The nanobody covered a largely nonpolar surface on a NUDIX hydrolase from Actinomycetes, where a tryptophan-bearing helix lay beside several strands and the C-terminal tail. One of the strands contributed a glutamate to the patch. All structures and outcomes described here were predicted computationally, and none was tested experimentally.

Target sequence: MGVGLIVVDAEGRVLLGRRIKAGEDPSWCLPGGHVEAGETIEQAAAREAEEEAGIDGTKPEVFAIGVQTTGSGVTAGAVATWPGTPPEVREPDVLESWGWYDPAALPEPLYPPSAMSLATWRGLPPPAGWRVYPVAAS

Starting nanobody: ELQLVESGGGLVQAGGSLTVSCAASGFSIVAFNMGWSRQAPGKERELVAYINPAGIINYEDTVKGRFTISRDNAKNTLYLQMNSLKPEDTAMYYCARLRPGDLGYEYWGQGTQVTVSG

In silico complex, binder last:
Amino acid sequence: MGVGLIVVDAEGRVLLGRRIKAGEDPSWCLPGGHVEAGETIEQAAAREAEEEAGIDGTKPEVFAIGVQTTGSGVTAGAVATWPGTPPEVREPDVLESWGWYDPAALPEPLYPPSAMSLATWRGLPPPAGWRVYPVAAS
Amino acid sequence: ELQLVESGGGLVQAGGSLTVSCAASGFSIVAFNMGWSRQAPGKERELVAYINPAGIINYEDTVKGRFTISRDNAKNTLYLQMNSLKPEDTAMYYCARLRPGDLGYEYWGQGTQVTVSG
């Protein structure tokens, strides 16, 4: 199970990285990764933002679970306000850059789990091939 | 810790205008779907307007063209400007934070009463 974290700055822009992982076509993705044993989804989102981009102190809120309708992929979408730490490239073999993007004009192509989370967060229908289950705030 | 505080309600004549405000604290409205709902006596609460993080706005059909939702992200404040008010608009108006997926209500305030006399 994976998680993607939408980090939002004071101007409403979102953080995306240029994903260049070997064996994949390049795409744009959210900070994120696998949920590890003993973690909540929120903890995994915060950990991945710190590990990949050096962003410490996020307080993620999960809003959706996306399931691929063909295949076995399951990803949570989460959102947090940017705590102010400038993003850093910490995994250059996988993510070559970080940038802030207007959610009305996102770069293409988006990494499919990131596209699912961003569409849901924007109030748009899920992308083809995804079933999305909304999650209530606690 | 999370608070939504509505204000600006009151008595207004049919055909008149009124703006209600919602001050948010404990979170930044820029990151969330924010909306206005209303509840008239004996009726279910209905969502009348919302704005998503990308700035895309939706209105319920009976208020479209008369009501305007807006936000001031720097003041963390949501607004609803209501024009051409009708007695049917009489309700308690609630500011709400909405779930992205299904627009369910996550948090809402105590409401502000709008009364339209004919």

Residues were numbered sequentially along each chain, without an antibody numbering scheme. In the starting binder's CDR1, Ala31 rested on target Val8 and made a backbone hydrogen bond to target Trp121, while Phe32 lay against target Glu61 and Val79. In CDR2, Asn52 hydrogen-bonded to the backbone of target Arg122, Pro53 met target Trp121, and Ala54 met target Pro103. In CDR3, Arg97 formed a salt bridge with target Glu61, and Pro100 sat against target Phe63, Thr120 and Trp121. Binder Arg99, Glu106 and Tyr107 lined the target's tail.

Each trial was built on and compared with the template, meaning the best design up to that point.

Trial 1 changed binder phenylalanine 32 to arginine and tyrosine 107 to histidine, and the result was inferior by the score. The original rings had contacted target Glu61 and Val79, and target Ala137, respectively. The variant could not be placed reliably on the target, so its contacts were unknown, and neither substitution could be blamed alone.

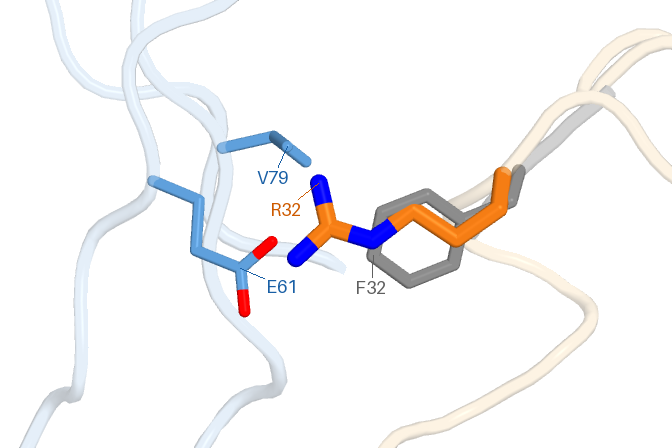
Binder phenylalanine 32 to arginine, with the old side chain in gray, the new one in orange, and target Glu61 and Val79 in blue. Here and below, any dashes link polar atoms that lie close in one sampled model; the text follows the consensus of the predictions, so the two can differ.

In trial 2, binder proline 53 went to phenylalanine, and predicted affinity decreased sharply. Proline had fitted against Trp121 on the target helix, whereas the variant had no dependable binding position. A large aromatic ring may have been too bulky here, or CDR2 may have needed proline's rigidity.

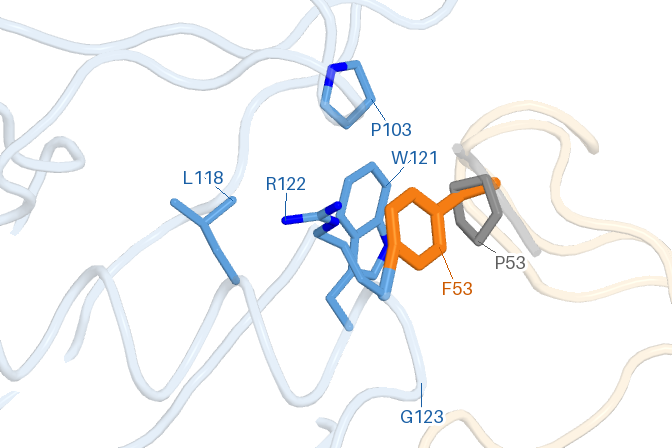
Binder proline 53 to phenylalanine, near target Pro103, Leu118, Trp121, Arg122 and Gly123.

Trial 3 changed the same proline 53 to leucine, which was inferior by the score. Leucine kept the contact with target Trp121 and added target Arg122. However, binder Ala54 left target Pro103 for Arg122 and Leu124, and binder Val30 reached target Gly12. With the phenylalanine result, this suggested that larger residues disturbed the seating of CDR2, even when new contacts formed.

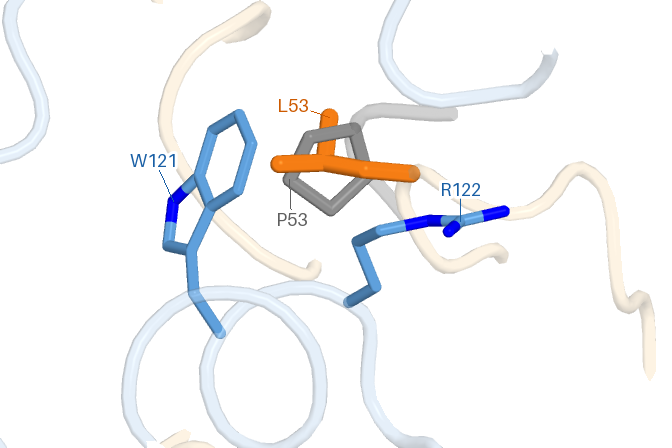
Binder proline 53 to leucine, beside target Trp121 and Arg122.

Trial 4 took binder glycine 101 to valine, and predicted affinity increased. Glycine had only grazed target Thr120, while valine settled against Pro134 in the target's tail. Pairing a branched hydrocarbon with the proline ring probably buried enough nonpolar surface to outweigh the loss of binder Pro100's contact with target Thr120. Val101 entered the template.

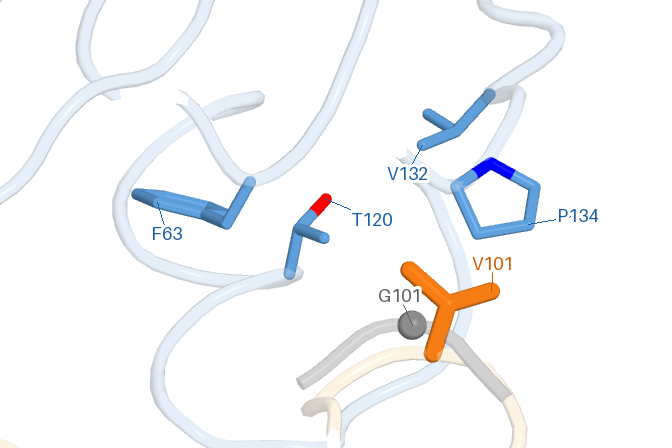
Binder glycine 101 to valine, among target Phe63, Thr120, Val132 and Pro134.

Binder alanine 31 to valine and arginine 97 to phenylalanine, combined in trial 5, gave a design far inferior by the score. No trustworthy arrangement of the complex emerged. Phenylalanine could not replace arginine's salt bridge to target Glu61, and valine may have crowded the spot where alanine had met target Val8 and Trp121. Either could have driven the loss.

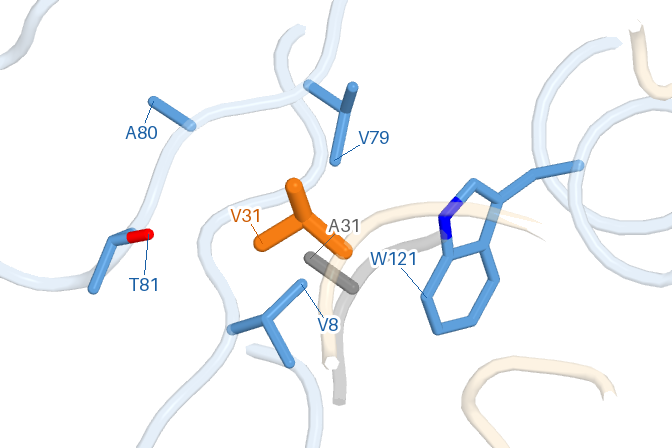
Binder alanine 31 to valine, with target Val8, Val79, Ala80, Thr81 and Trp121.

When trial 6 changed binder tyrosine 107 to valine, predicted affinity was essentially unchanged. Tyrosine had leaned on target Ala137, and the shorter valine found no lasting partner. That contact near the end of the tail therefore seemed to contribute little. The template kept Tyr107.

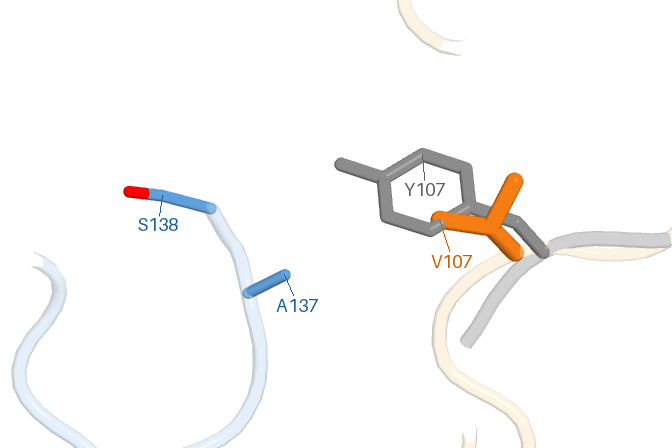
Binder tyrosine 107 to valine, near target Ala137 and Ser138.

Trial 7, binder aspartate 102 to asparagine, came out about level by the score. Aspartate had just brushed target Pro134, and asparagine made no persistent contact. The negative charge appeared to matter little at this peripheral position, and Asp102 stayed.

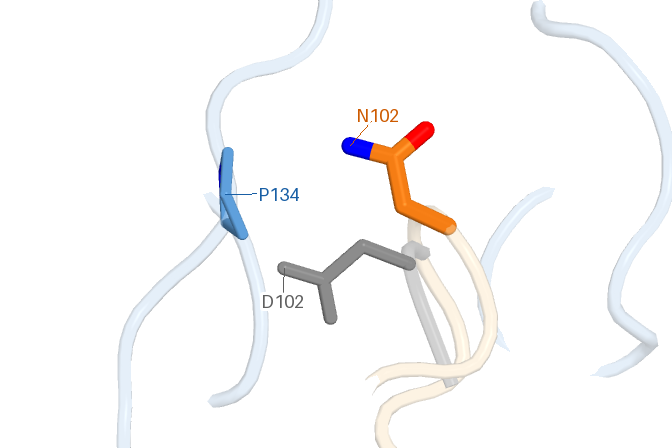
Binder aspartate 102 to asparagine, beside target Pro134.

In trial 8, binder asparagine 33 went to methionine, and predicted affinity increased greatly. Asparagine had skimmed target Trp121, and methionine made similarly faint contact with target Trp121, Arg122 and Gly123. Elsewhere, binder Asn52 now pressed against target Arg122, and binder Pro100 regained target Thr120. The flexible, nonpolar side chain may have helped its neighbors settle on the helix, though its own contacts did not explain so large a gain. Met33 was carried forward.

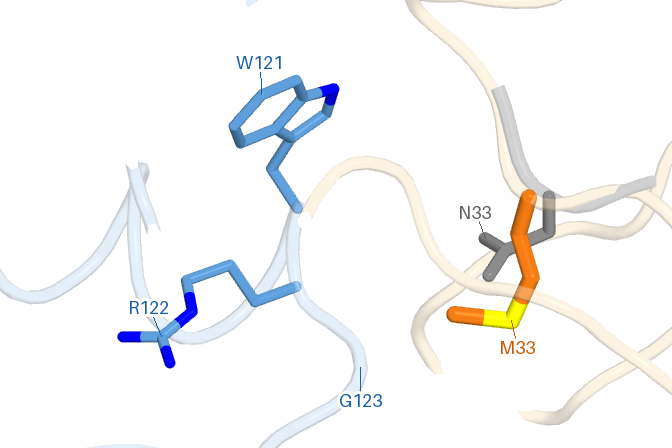
Binder asparagine 33 to methionine, with target Trp121, Arg122 and Gly123.

Trial 9 paired binder phenylalanine 32 to arginine with aspartate 102 to tyrosine, and was inferior by the score. Arginine lay against target Glu61 and formed a salt bridge with it, but lost phenylalanine's contact with target Val79. Tyrosine stayed peripheral, like the aspartate before it, lightly touching target Val132 and Pro134. A new charge pair may have been poor compensation for nonpolar packing, although the two effects were not separated.

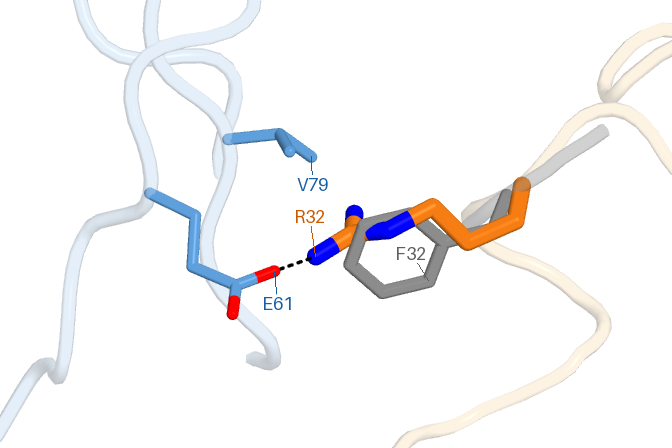
Binder phenylalanine 32 to arginine, next to target Glu61 and Val79.

With binder phenylalanine 32 changed to lysine and arginine 97 to tyrosine in trial 10, predicted affinity decreased steeply. Lysine took over the salt bridge to target Glu61 without covering target Val79, and tyrosine offered the glutamate a hydrogen bond. Binder Glu106 gained contact with target Ala136 and a hydrogen bond to the backbone of target Ala137, while binder Pro100 lost target Thr120. Supplying the glutamate with polar partners was apparently not enough to replace the original pair.

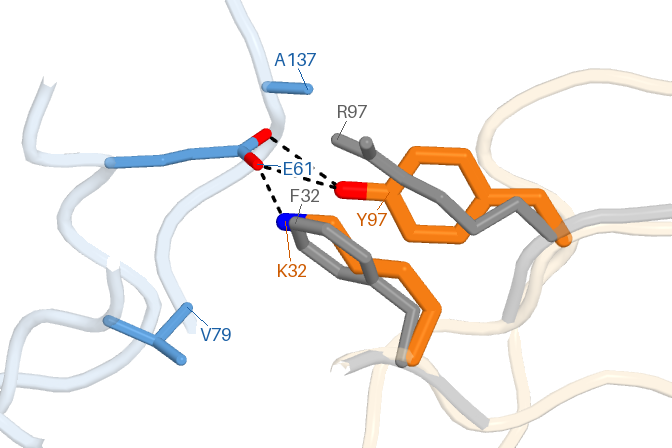
Binder phenylalanine 32 to lysine and arginine 97 to tyrosine, with target Glu61, Val79 and Ala137.

Trial 11 combined binder asparagine 52 to threonine with alanine 54 to isoleucine, and was superior by the score. Threonine gave up the hydrogen bond to the backbone of target Arg122 and scarcely reached that residue. Isoleucine kept alanine's contact with target Pro103 and extended to Arg122, while binder Pro100 lost target Trp121. Broader nonpolar packing may have outweighed the losses, but neither substitution was tested alone. Both joined the template.

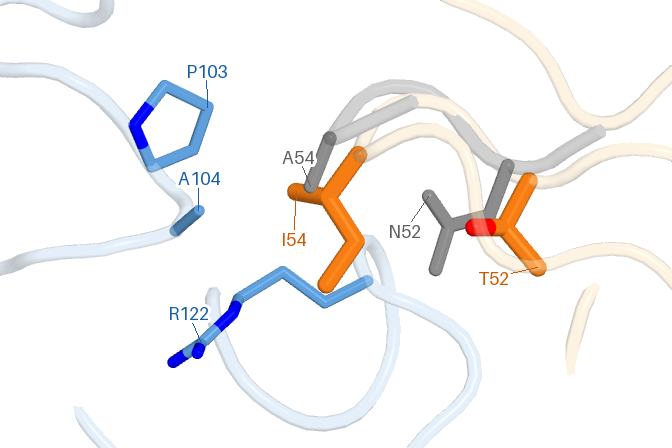
Binder alanine 54 to isoleucine and asparagine 52 to threonine, near target Pro103, Ala104 and Arg122.

Changing binder proline 100 to isoleucine in trial 12 decreased predicted affinity. Proline had spanned target Phe63 on a strand and Thr120 on the helix. Isoleucine held only the helix, at target Thr120 and Trp121. Losing the aromatic partner, or proline's restraint on CDR3, could have accounted for the decline.

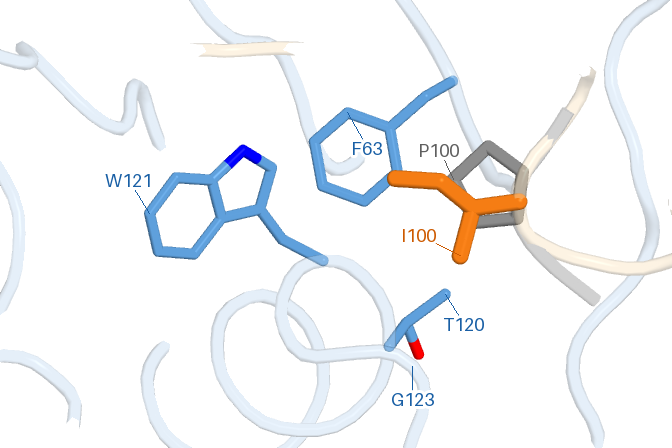
Binder proline 100 to isoleucine, among target Phe63, Thr120, Trp121 and Gly123.

Trial 13 took binder methionine 33 to alanine, and the variant was inferior by the score. In this template methionine made only glancing contact with target Gly123, and alanine had no stable contact. Since methionine had outperformed both asparagine and alanine, its long nonpolar side chain plausibly supported the interface indirectly.

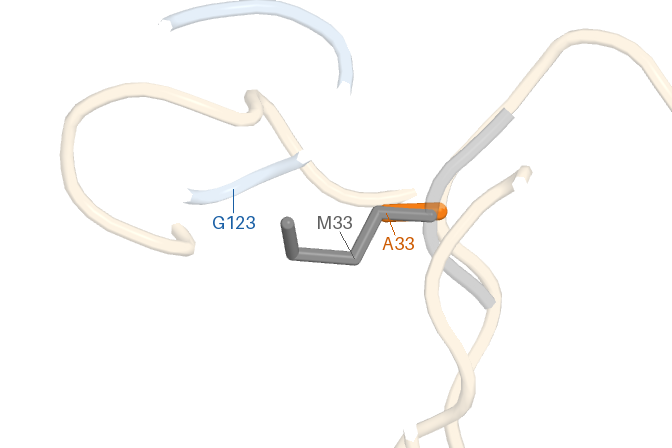
Binder methionine 33 to alanine, beside target Gly123.

In trial 14, binder serine 28 went to tyrosine and phenylalanine 32 to asparagine, and predicted affinity decreased. Serine had hardly reached target Thr81, whereas tyrosine lay across target Asp9, Ala10 and Thr81. Binder Val30 also gained target Gly12, and binder Ile54 gained target Ala104 and Leu124. Asparagine, however, let go of target Glu61 and Val79, a loss that may have outweighed the additions around the rim.

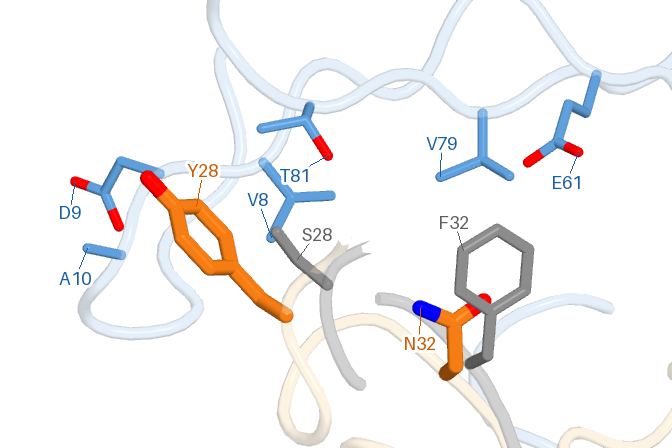
Binder serine 28 to tyrosine and phenylalanine 32 to asparagine, with target Val8, Asp9, Ala10, Glu61, Val79 and Thr81.

Trial 15 changed binder valine 101 to threonine and left predicted affinity about the same. Threonine, similar in shape to valine, kept the contact with target Pro134. Binder Ser28 gained target Thr81 and binder Pro100 regained target Trp121, while binder Arg99 and Asp102 lost target Ala136 and Pro134, respectively. A small branched side chain seemed sufficient, even with a hydroxyl group. The template retained Val101.

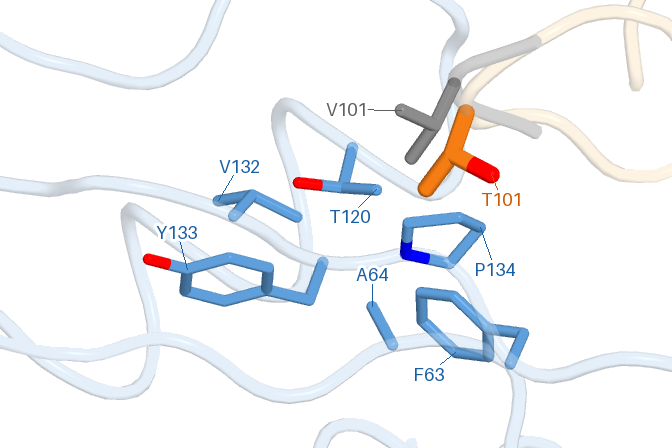
Binder valine 101 to threonine, near target Phe63, Thr120, Val132 and Pro134.

The best design overall was the template from trial 11, which was far superior to the start by the score and had a confidently predicted interface. It carried asparagine 33 to methionine, asparagine 52 to threonine, alanine 54 to isoleucine and glycine 101 to valine.

Final nanobody: ELQLVESGGGLVQAGGSLTVSCAASGFSIVAFMMGWSRQAPGKERELVAYITPIGIINYEDTVKGRFTISRDNAKNTLYLQMNSLKPEDTAMYYCARLRPVDLGYEYWGQGTQVTVSG

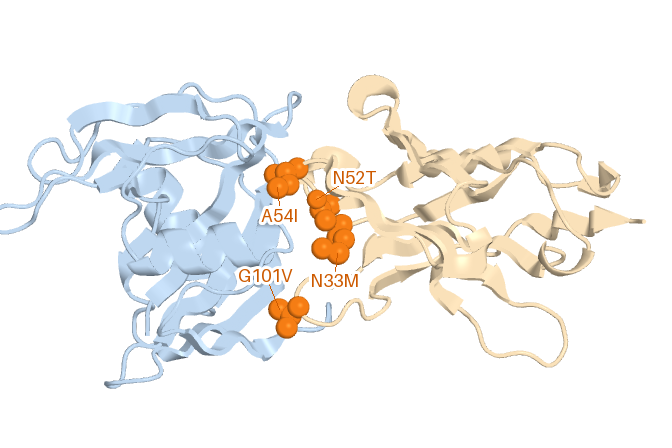
The whole final complex, with the target in pale blue, the binder in pale orange, and side chains that differ from the start as orange spheres.

The predictions favored a binder that covered this target's nonpolar surface while keeping a salt bridge from binder Arg97 to target Glu61. In CDR1, that meant a small Ala31 against target Val8 and Trp121, an aromatic Phe32 over target Glu61 and Val79, and a long nonpolar Met33 near the end of the helix. In CDR2, it meant a compact Pro53 on target Trp121 and, together with Thr52, a larger hydrophobic Ile54 across target Pro103 and Arg122. In CDR3, it meant Pro100 on target Phe63 and Thr120, and a small branched residue at 101 on target Pro134. Binder positions 102 and 107 tolerated asparagine and valine, respectively.

The predictions disfavored bulkier replacements for either binder proline and shorter ones for Met33. Every variant that replaced binder Ala31, Phe32 or Arg97 also fared worse, although each carried two substitutions. Neither new salt bridges nor extra contacts at the rim rescued designs that gave up the aromatic ring over target Val79.